Q: What is the target, and where is the site?

A: It is an integrase family protein from Gammaproteobacteria, possibly a single domain. The site spans helices and neighbouring loops.

Q: The target sequence is: MAKSAYPTGVENHGGTLRIWFIYKGSRVRESLGVPDTPKNRKVAGELRASVCFSIKTGSFNYAAQFPDSPNLKRFGMESKEITVLELAE

The starting nanobody, our first baseline, is: EVQLVESGGGLVQAGGSLRLSCAASGFTSSDYSMGWYRQAPGKQRVVVASISRRGKTNYPDSVKGRFTISRDNAKNTVYLQMNSLKPEDTAVYYCAKGFGNIPDFLHWGQGTQVTVSS

In silico complex, binder last:
């Protein structure tokens, strides 16, 4: 019986989980920052499926989903940061 | 065990302010995206603020400019400053822990009631 340790598009990279998916015709990768456990693999797989579905339906907001991703610069999606001091009166 | 305990809710008149606190335990909150949901009677739970590991914040248009999420990493605590409150802000507010650095919130506290009277 073949054992599959990882849901589709989920991988271990350096001891933490990473997902990959297709975005604008290219494979992209996003580190999740969680340890590689069976529970976290399942959650990562569900996250990846949700992302892929949102891309397919045109509702995906990359910057909202991956606010710290280096890929935001690559895709021109940088959002403005707001610190607690910016709103002090 | 991961625990999130919200506090700071209450009754306030329209135009007023409240500051909600979320004491986190069982994990280092600075390693995670953190956020606040609210749920009004008869409505779905919606995100009203998120803060990334690197401090990037996001708000829906309905609260932008009025609500501010922040964190104090030394106290392992996340805050929601709510200004210019409106009756439609009446809801139970929940603190939420993201999935690593991803703002998909899979764990939240018991909530704190905010009631804004006209």
């Amino acid at each position: 019986m073949a054992k599959s340790a990882y849901p589709t598009g989920v991988e271990n990279h350096g001891g933490t989980l990473r997902i990959w998916f297709i975005y604008k015709g290219s494979r992209v990768r996003e580190s999740l920052g969680v340890p590689d456990t069976p529970k976290n693999r399942k959650v990562a797989g569900e996250l990846r499926a949700s992302v892929c579905f949102s891309i397919k339906t045109g509702s995906f907001n990359y910057a909202a989903q991956f606010p710290d991703s280096p890929n935001l610069k690559r895709f021109g999606m940088e959002s403005k940061e707001i610190t607690v001091l910016e709103l002090a009166e | 065990e991961v625990q999130l305990v919200e506090s700071g809710g209450g009754l306030v008149q329209a135009g007023g302010s409240l500051r909600l606190s979320c004491a986190a335990s069982g994990f280092t909150s600075s390693d995670y995206s953190m956020g606040w949901y609210r749920q009004a009677p008869g409505k779905q739970r919606v995100v009203v603020a998120s803060i990334s590991r690197r401090g990037k914040t996001n708000y829906p248009d309905s609260v932008k400019g009025r609500f501010t999420i922040s964190r104090d990493n030394a106290k392992n605590t996340v805050y929601l400053q709510m200004n210019s409150l409106k009756p439609e802000d009446t809801a139970v507010y929940y603190c939420a822990k993201g999935f690593g650095n991803i703002p998909d919130f899979l764990h939240w506290g018991q909530g704190t009631q905010v009631t804004v009277s006209s």

Numbering each chain sequentially, how do they meet?

A: Every structure and binding effect here is computed rather than measured. In the binder's CDR3, Phe99, Ile102 and Leu106 cover a largely hydrophobic patch including target Leu32, Val34, Val43, Leu47 and Phe66. In its CDR2, Ser52, Arg54 and Lys56 meet target Pro67 and Asp68.

Q: Does the Phe99Asp, Gly100Asn, Ile102Pro mutant lose affinity?

A: Yes, predicted affinity falls sharply, and no reliable pose emerges. Binder Phe99 and Ile102 cover much of the hydrophobic patch, which a charge and a loop-constraining proline probably suit poorly.

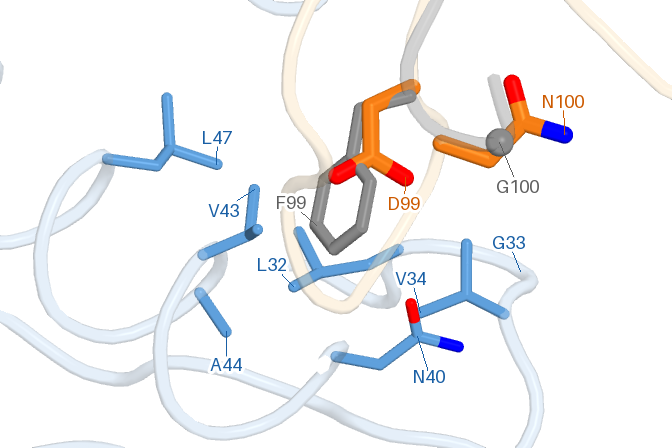
Phe99Asp and Gly100Asn overlaid on the baseline pose, with old side chains gray, new ones orange, and target residues, including Val34 and Val43, blue. Only one of the repeated predictions is pictured each time, with dashes for its possible hydrogen bonds; the text counts only contacts that most of the models share.

Q: How do Asn101Leu and Asp104Leu affect binding?

A: Negatively, in the prediction, with placement uncertain. Binder Asn101 only grazes target Ser31 to Gly33, and Asp104 grazes target Leu47 and Gln65, so lost contacts hardly explain it.

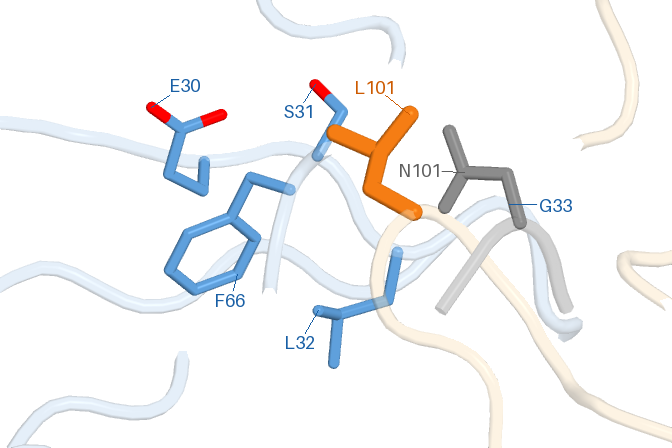
Asn101Leu overlaid on the baseline pose, with target Ser31, Leu32 and Gly33.

Q: Consider Gly100Gln with Leu106Asp. Do they raise, lower or preserve binding?

A: They lower predicted binding and leave the pose unresolved. Binder Gly100 skims target Leu32 and Val34, perhaps leaving little room for glutamine, while aspartate replaces a leucine resting on target Val43.

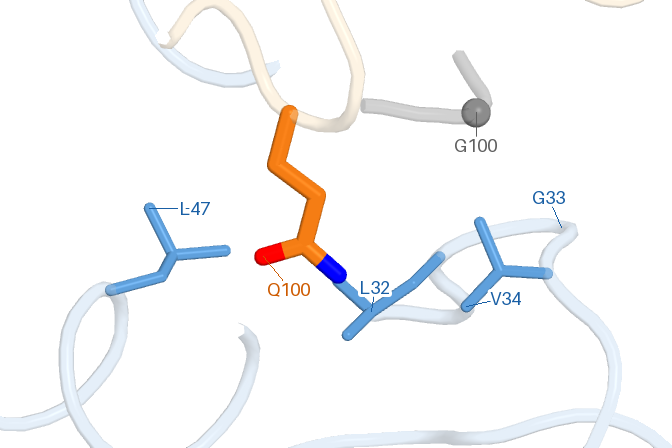
Gly100Gln overlaid on the baseline pose, with target Leu32, Gly33 and Val34.

Q: Does the Ser52Arg, Lys56Tyr, Thr57Leu mutant lose affinity?

A: Yes, a large loss is predicted, without a dependable pose. In the baseline, Ser52 hydrogen-bonds to target Asp68 and Lys56 to the target Pro67 backbone. Bulkier replacements may disrupt both bonds.

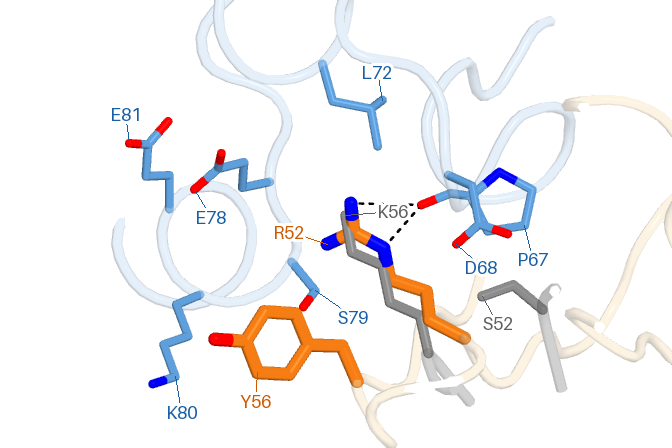
Lys56Tyr and Ser52Arg, with target Pro67, Asp68 and Leu72.

Q: What is the effect of Arg54Lys, Asn101Gln and Leu106Val?

A: Neutral, as modelled, so the baseline stays. Binder Gln101 gains hydrogen bonds to the backbones of target Leu32 and Asp68, but position 54 leaves target Asp68 and position 106 trades target Val43 for Lys39. These changes may cancel.

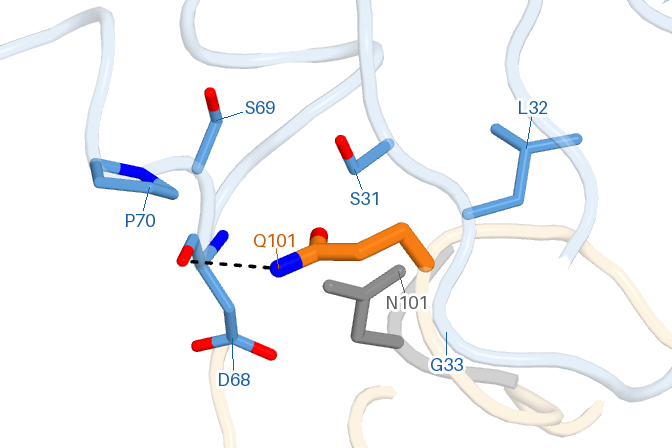
Asn101Gln, with target Leu32 and Asp68.

Q: Consider Ile102Thr with Asp104Tyr. Is binding raised, lowered or preserved?

A: Greatly raised in the prediction, making this the baseline. The pose shifts, and binder Tyr104 lies against target Val43 and Leu47, which probably suit a ring better than a carboxylate. Binder Thr102 retains contact with target Phe66 and hydrogen-bonds to target Gln65. Either edit, or both, could be responsible.

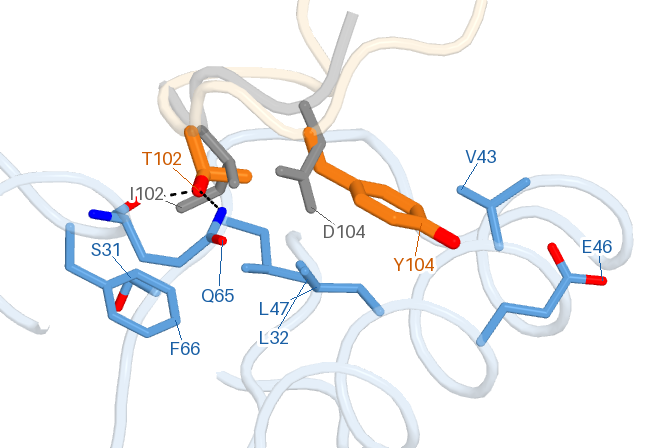
Ile102Thr and Asp104Tyr, with target Val43, Leu47, Gln65 and Phe66.

Q: Does adding Ser33Thr, Asn101Gly and Pro103Ala cost affinity?

A: No, predicted affinity rises, and all three join the baseline. Unlike proline, binder Ala103 has a backbone NH, and it gains backbone hydrogen bonding with target Gln65. Binder Gly101 keeps the backbone bond to target Leu32, while Thr33 brushes target Pro67. As the pose shifts, binder Thr102 exchanges its bonds to target Gln65 for contact with target Leu32 and Leu47. The loop may simply sit better.

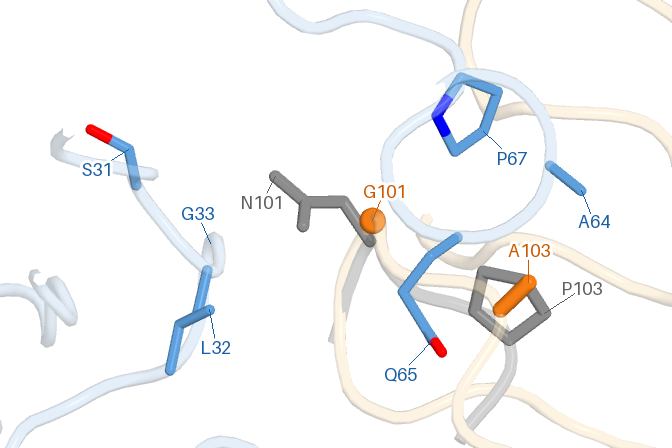
Pro103Ala and Asn101Gly, with target Leu32, Gln65 and Pro67.

Q: What is the effect of Lys56Arg with Tyr104Phe?

A: Negative, by prediction. Binder Arg56 gains a bond to the target Pro67 backbone, and Phe104 keeps tyrosine's contacts. However, binder Gly101 loses its bond to target Leu32 and Thr102 its packing there, possibly explaining the decline.

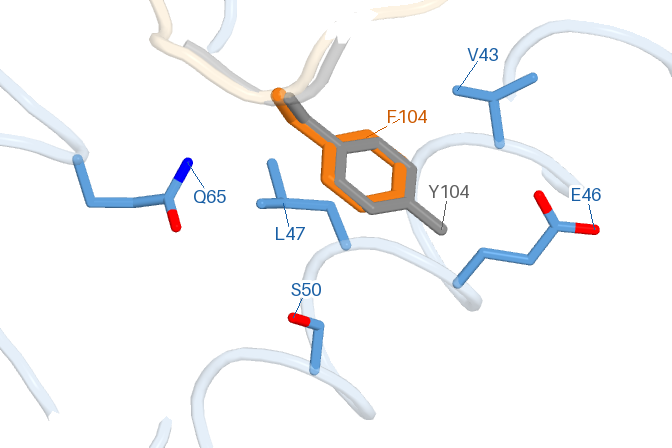
Tyr104Phe, with target Val43, Glu46 and Leu47.

Q: Consider Ser52His, Thr102Tyr and Tyr104Asp. Do they raise, lower or preserve binding?

A: They lower predicted binding severely, leaving no trustworthy pose. Tyrosine may crowd threonine's place among target Leu32, Leu47 and Phe66, while aspartate removes the ring covering target Val43, Glu46 and Leu47.

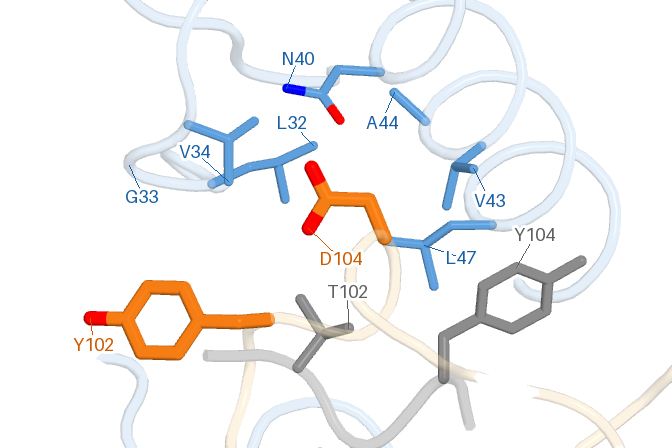
Thr102Tyr and Tyr104Asp, with target Leu32, Val43 and Leu47.

Q: Does the Phe99Leu, Tyr104Ser, Leu106Ala mutant lose affinity?

A: Yes, computed affinity drops steeply, and placement is uncertain. All three original side chains touch target Val43, so shrinking them together probably uncovers the hydrophobic patch.

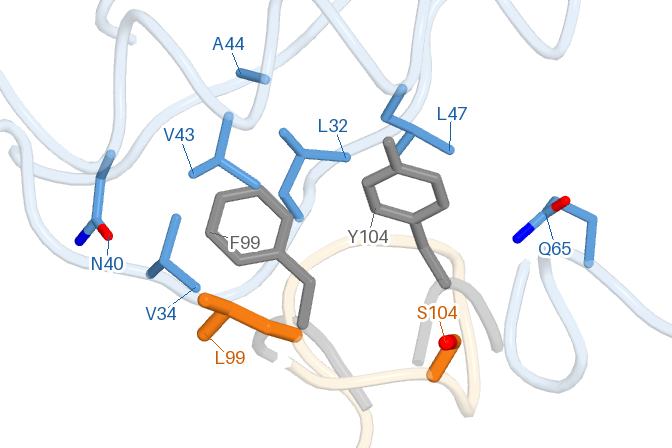
Phe99Leu and Tyr104Ser overlaid on the baseline pose, with target Val34, Val43 and Leu47.

Q: Briefly, what is the effect of Ser52Arg, Arg53Asn and Phe99Asn?

A: Strongly negative, as predicted in a different pose. Binder Arg52 forms a salt bridge with target Asp68, but Asn53 has no steady partner and Asn99 merely skims target Leu32 to Val34. Losing the ring's packing plausibly outweighs the bridge.

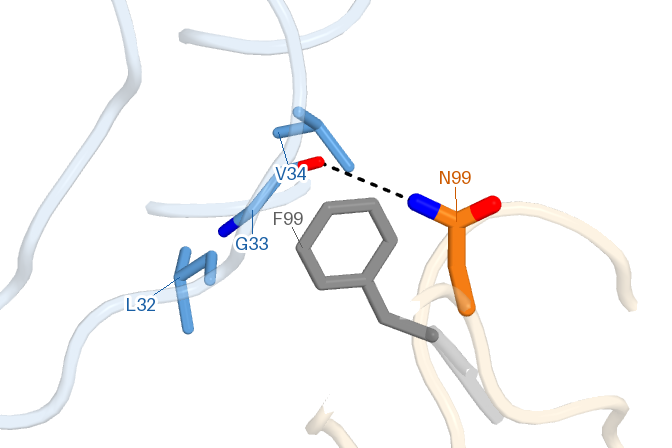
Phe99Asn, with the old binder overlaid on the new pose beside target Leu32, Gly33 and Val34.

Q: Consider Thr33Val with Lys56Arg. Is binding raised, lowered or preserved?

A: Preserved in the model, so neither edit is kept. Both new side chains rest on target Pro67, and Arg56 bonds to the target Met77 backbone. Binder Phe99 loses target Leu32, perhaps offsetting those gains.

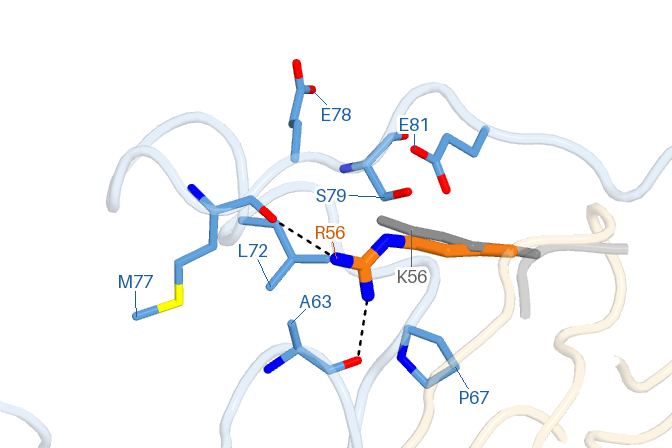
Lys56Arg, with target Pro67, Met77 and Ser79.

Q: Does the Ser52Val, Asn58Thr, Phe99Tyr mutant lose affinity?

A: Yes, a heavy loss is predicted, with no settled pose. Valine cannot reproduce serine's hydrogen bond to target Asp68, threonine may disturb contact with target Ala64, and tyrosine's hydroxyl may fit poorly near target Val34 and Ala44.

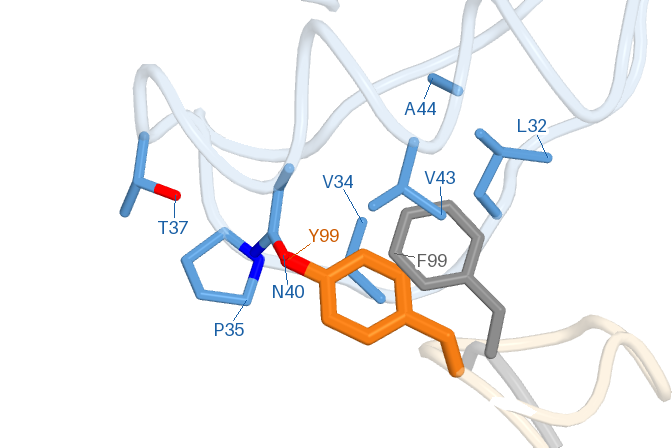
Phe99Tyr overlaid on the baseline pose, with target Val34, Asn40 and Ala44.

Q: What is the effect of Ala103Pro with Tyr104Phe?

A: Negative, in the model. Binder Pro103 still touches target Gln65 but loses the hydrogen bonding. Binder Phe104 keeps the ring contacts, yet Thr102 loses target Leu32, as in the other Tyr104Phe mutant. The hydroxyl may help position the loop, though neither mutant isolates it.

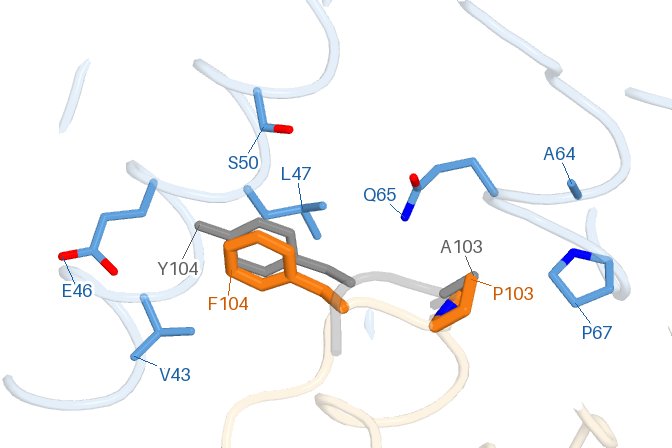
Tyr104Phe and Ala103Pro, with target Val43, Leu47 and Gln65.

Q: Consider Lys56Glu, Ala103Trp and Tyr104Arg. Do they raise, lower or preserve binding?

A: They greatly lower expected binding, and the pose is unreliable. Glutamate may repel target Asp68 and Glu78, tryptophan may crowd target Gln65, and arginine brings charge toward target Val43 and Leu47.

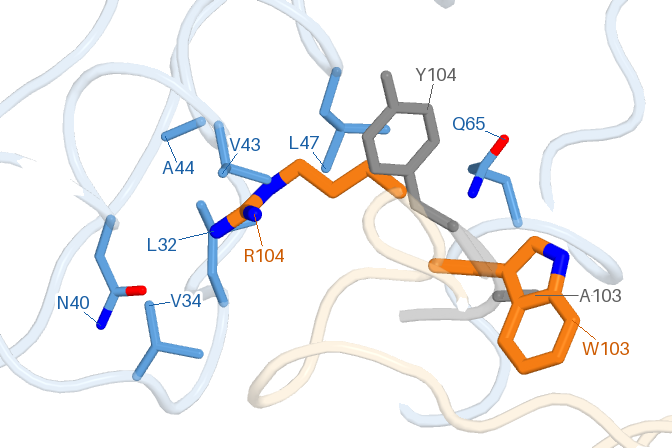
Tyr104Arg and Ala103Trp overlaid on the baseline pose, with target Val43, Leu47 and Gln65.

Q: Does the Arg53Lys, Tyr104Arg mutant lose affinity?

A: Yes, predicted affinity falls. The pose shifts, and binder Lys53 bonds through its backbone to target Asp68, but position 104 loses target Val43. Binder Phe99 and Thr102 also leave target Leu32, and Ala103 loses some bonding to target Gln65, suggesting a loosened CDR3.

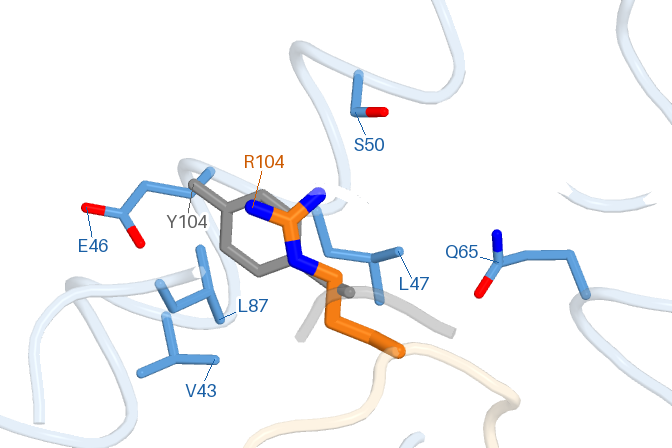
Tyr104Arg, with target Val43, Glu46 and Leu47.

Q: Which design comes out best?

A: The one carrying Ser33Thr, Asn101Gly, Ile102Thr, Pro103Ala and Asp104Tyr. It is predicted to bind far better than the start, with a confidently modelled interface.

Its sequence is: EVQLVESGGGLVQAGGSLRLSCAASGFTSSDYTMGWYRQAPGKQRVVVASISRRGKTNYPDSVKGRFTISRDNAKNTVYLQMNSLKPEDTAVYYCAKGFGGTAYFLHWGQGTQVTVSS

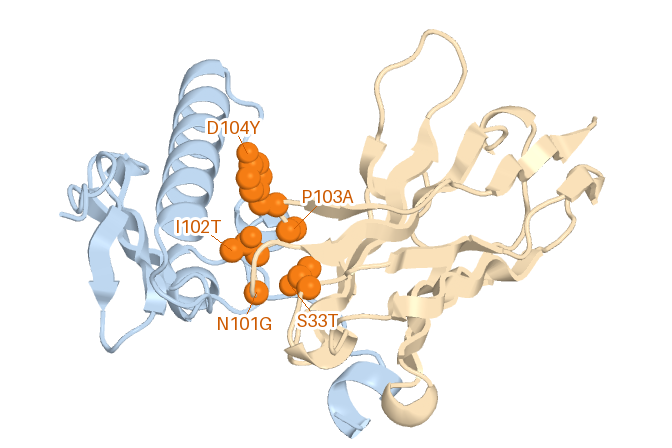
The final complex, with the target pale blue, the binder pale orange, and side chains differing from the start as orange spheres.

Q: What does this target want from a binder?

A: The predictions favor aromatic cover for its hydrophobic patch: phenylalanine at binder position 99 and tyrosine at 104, with Leu106 alongside. Between the rings they favor compact residues, with Gly101 and Ala103 bonding backbone to backbone with target Leu32 and Gln65, and Thr102 nestling against target Leu32, Leu47 and Phe66. In CDR2 they favor small, polar Ser52 beside target Asp68, while binder positions 33, 54 and 56 appear to tolerate conservative edits.

They disfavor losing either ring, putting charge on the patch, crowding binder positions 52, 102 or 103, and restoring proline at 103. Because the edits come in groups, each single-position preference remains an inference.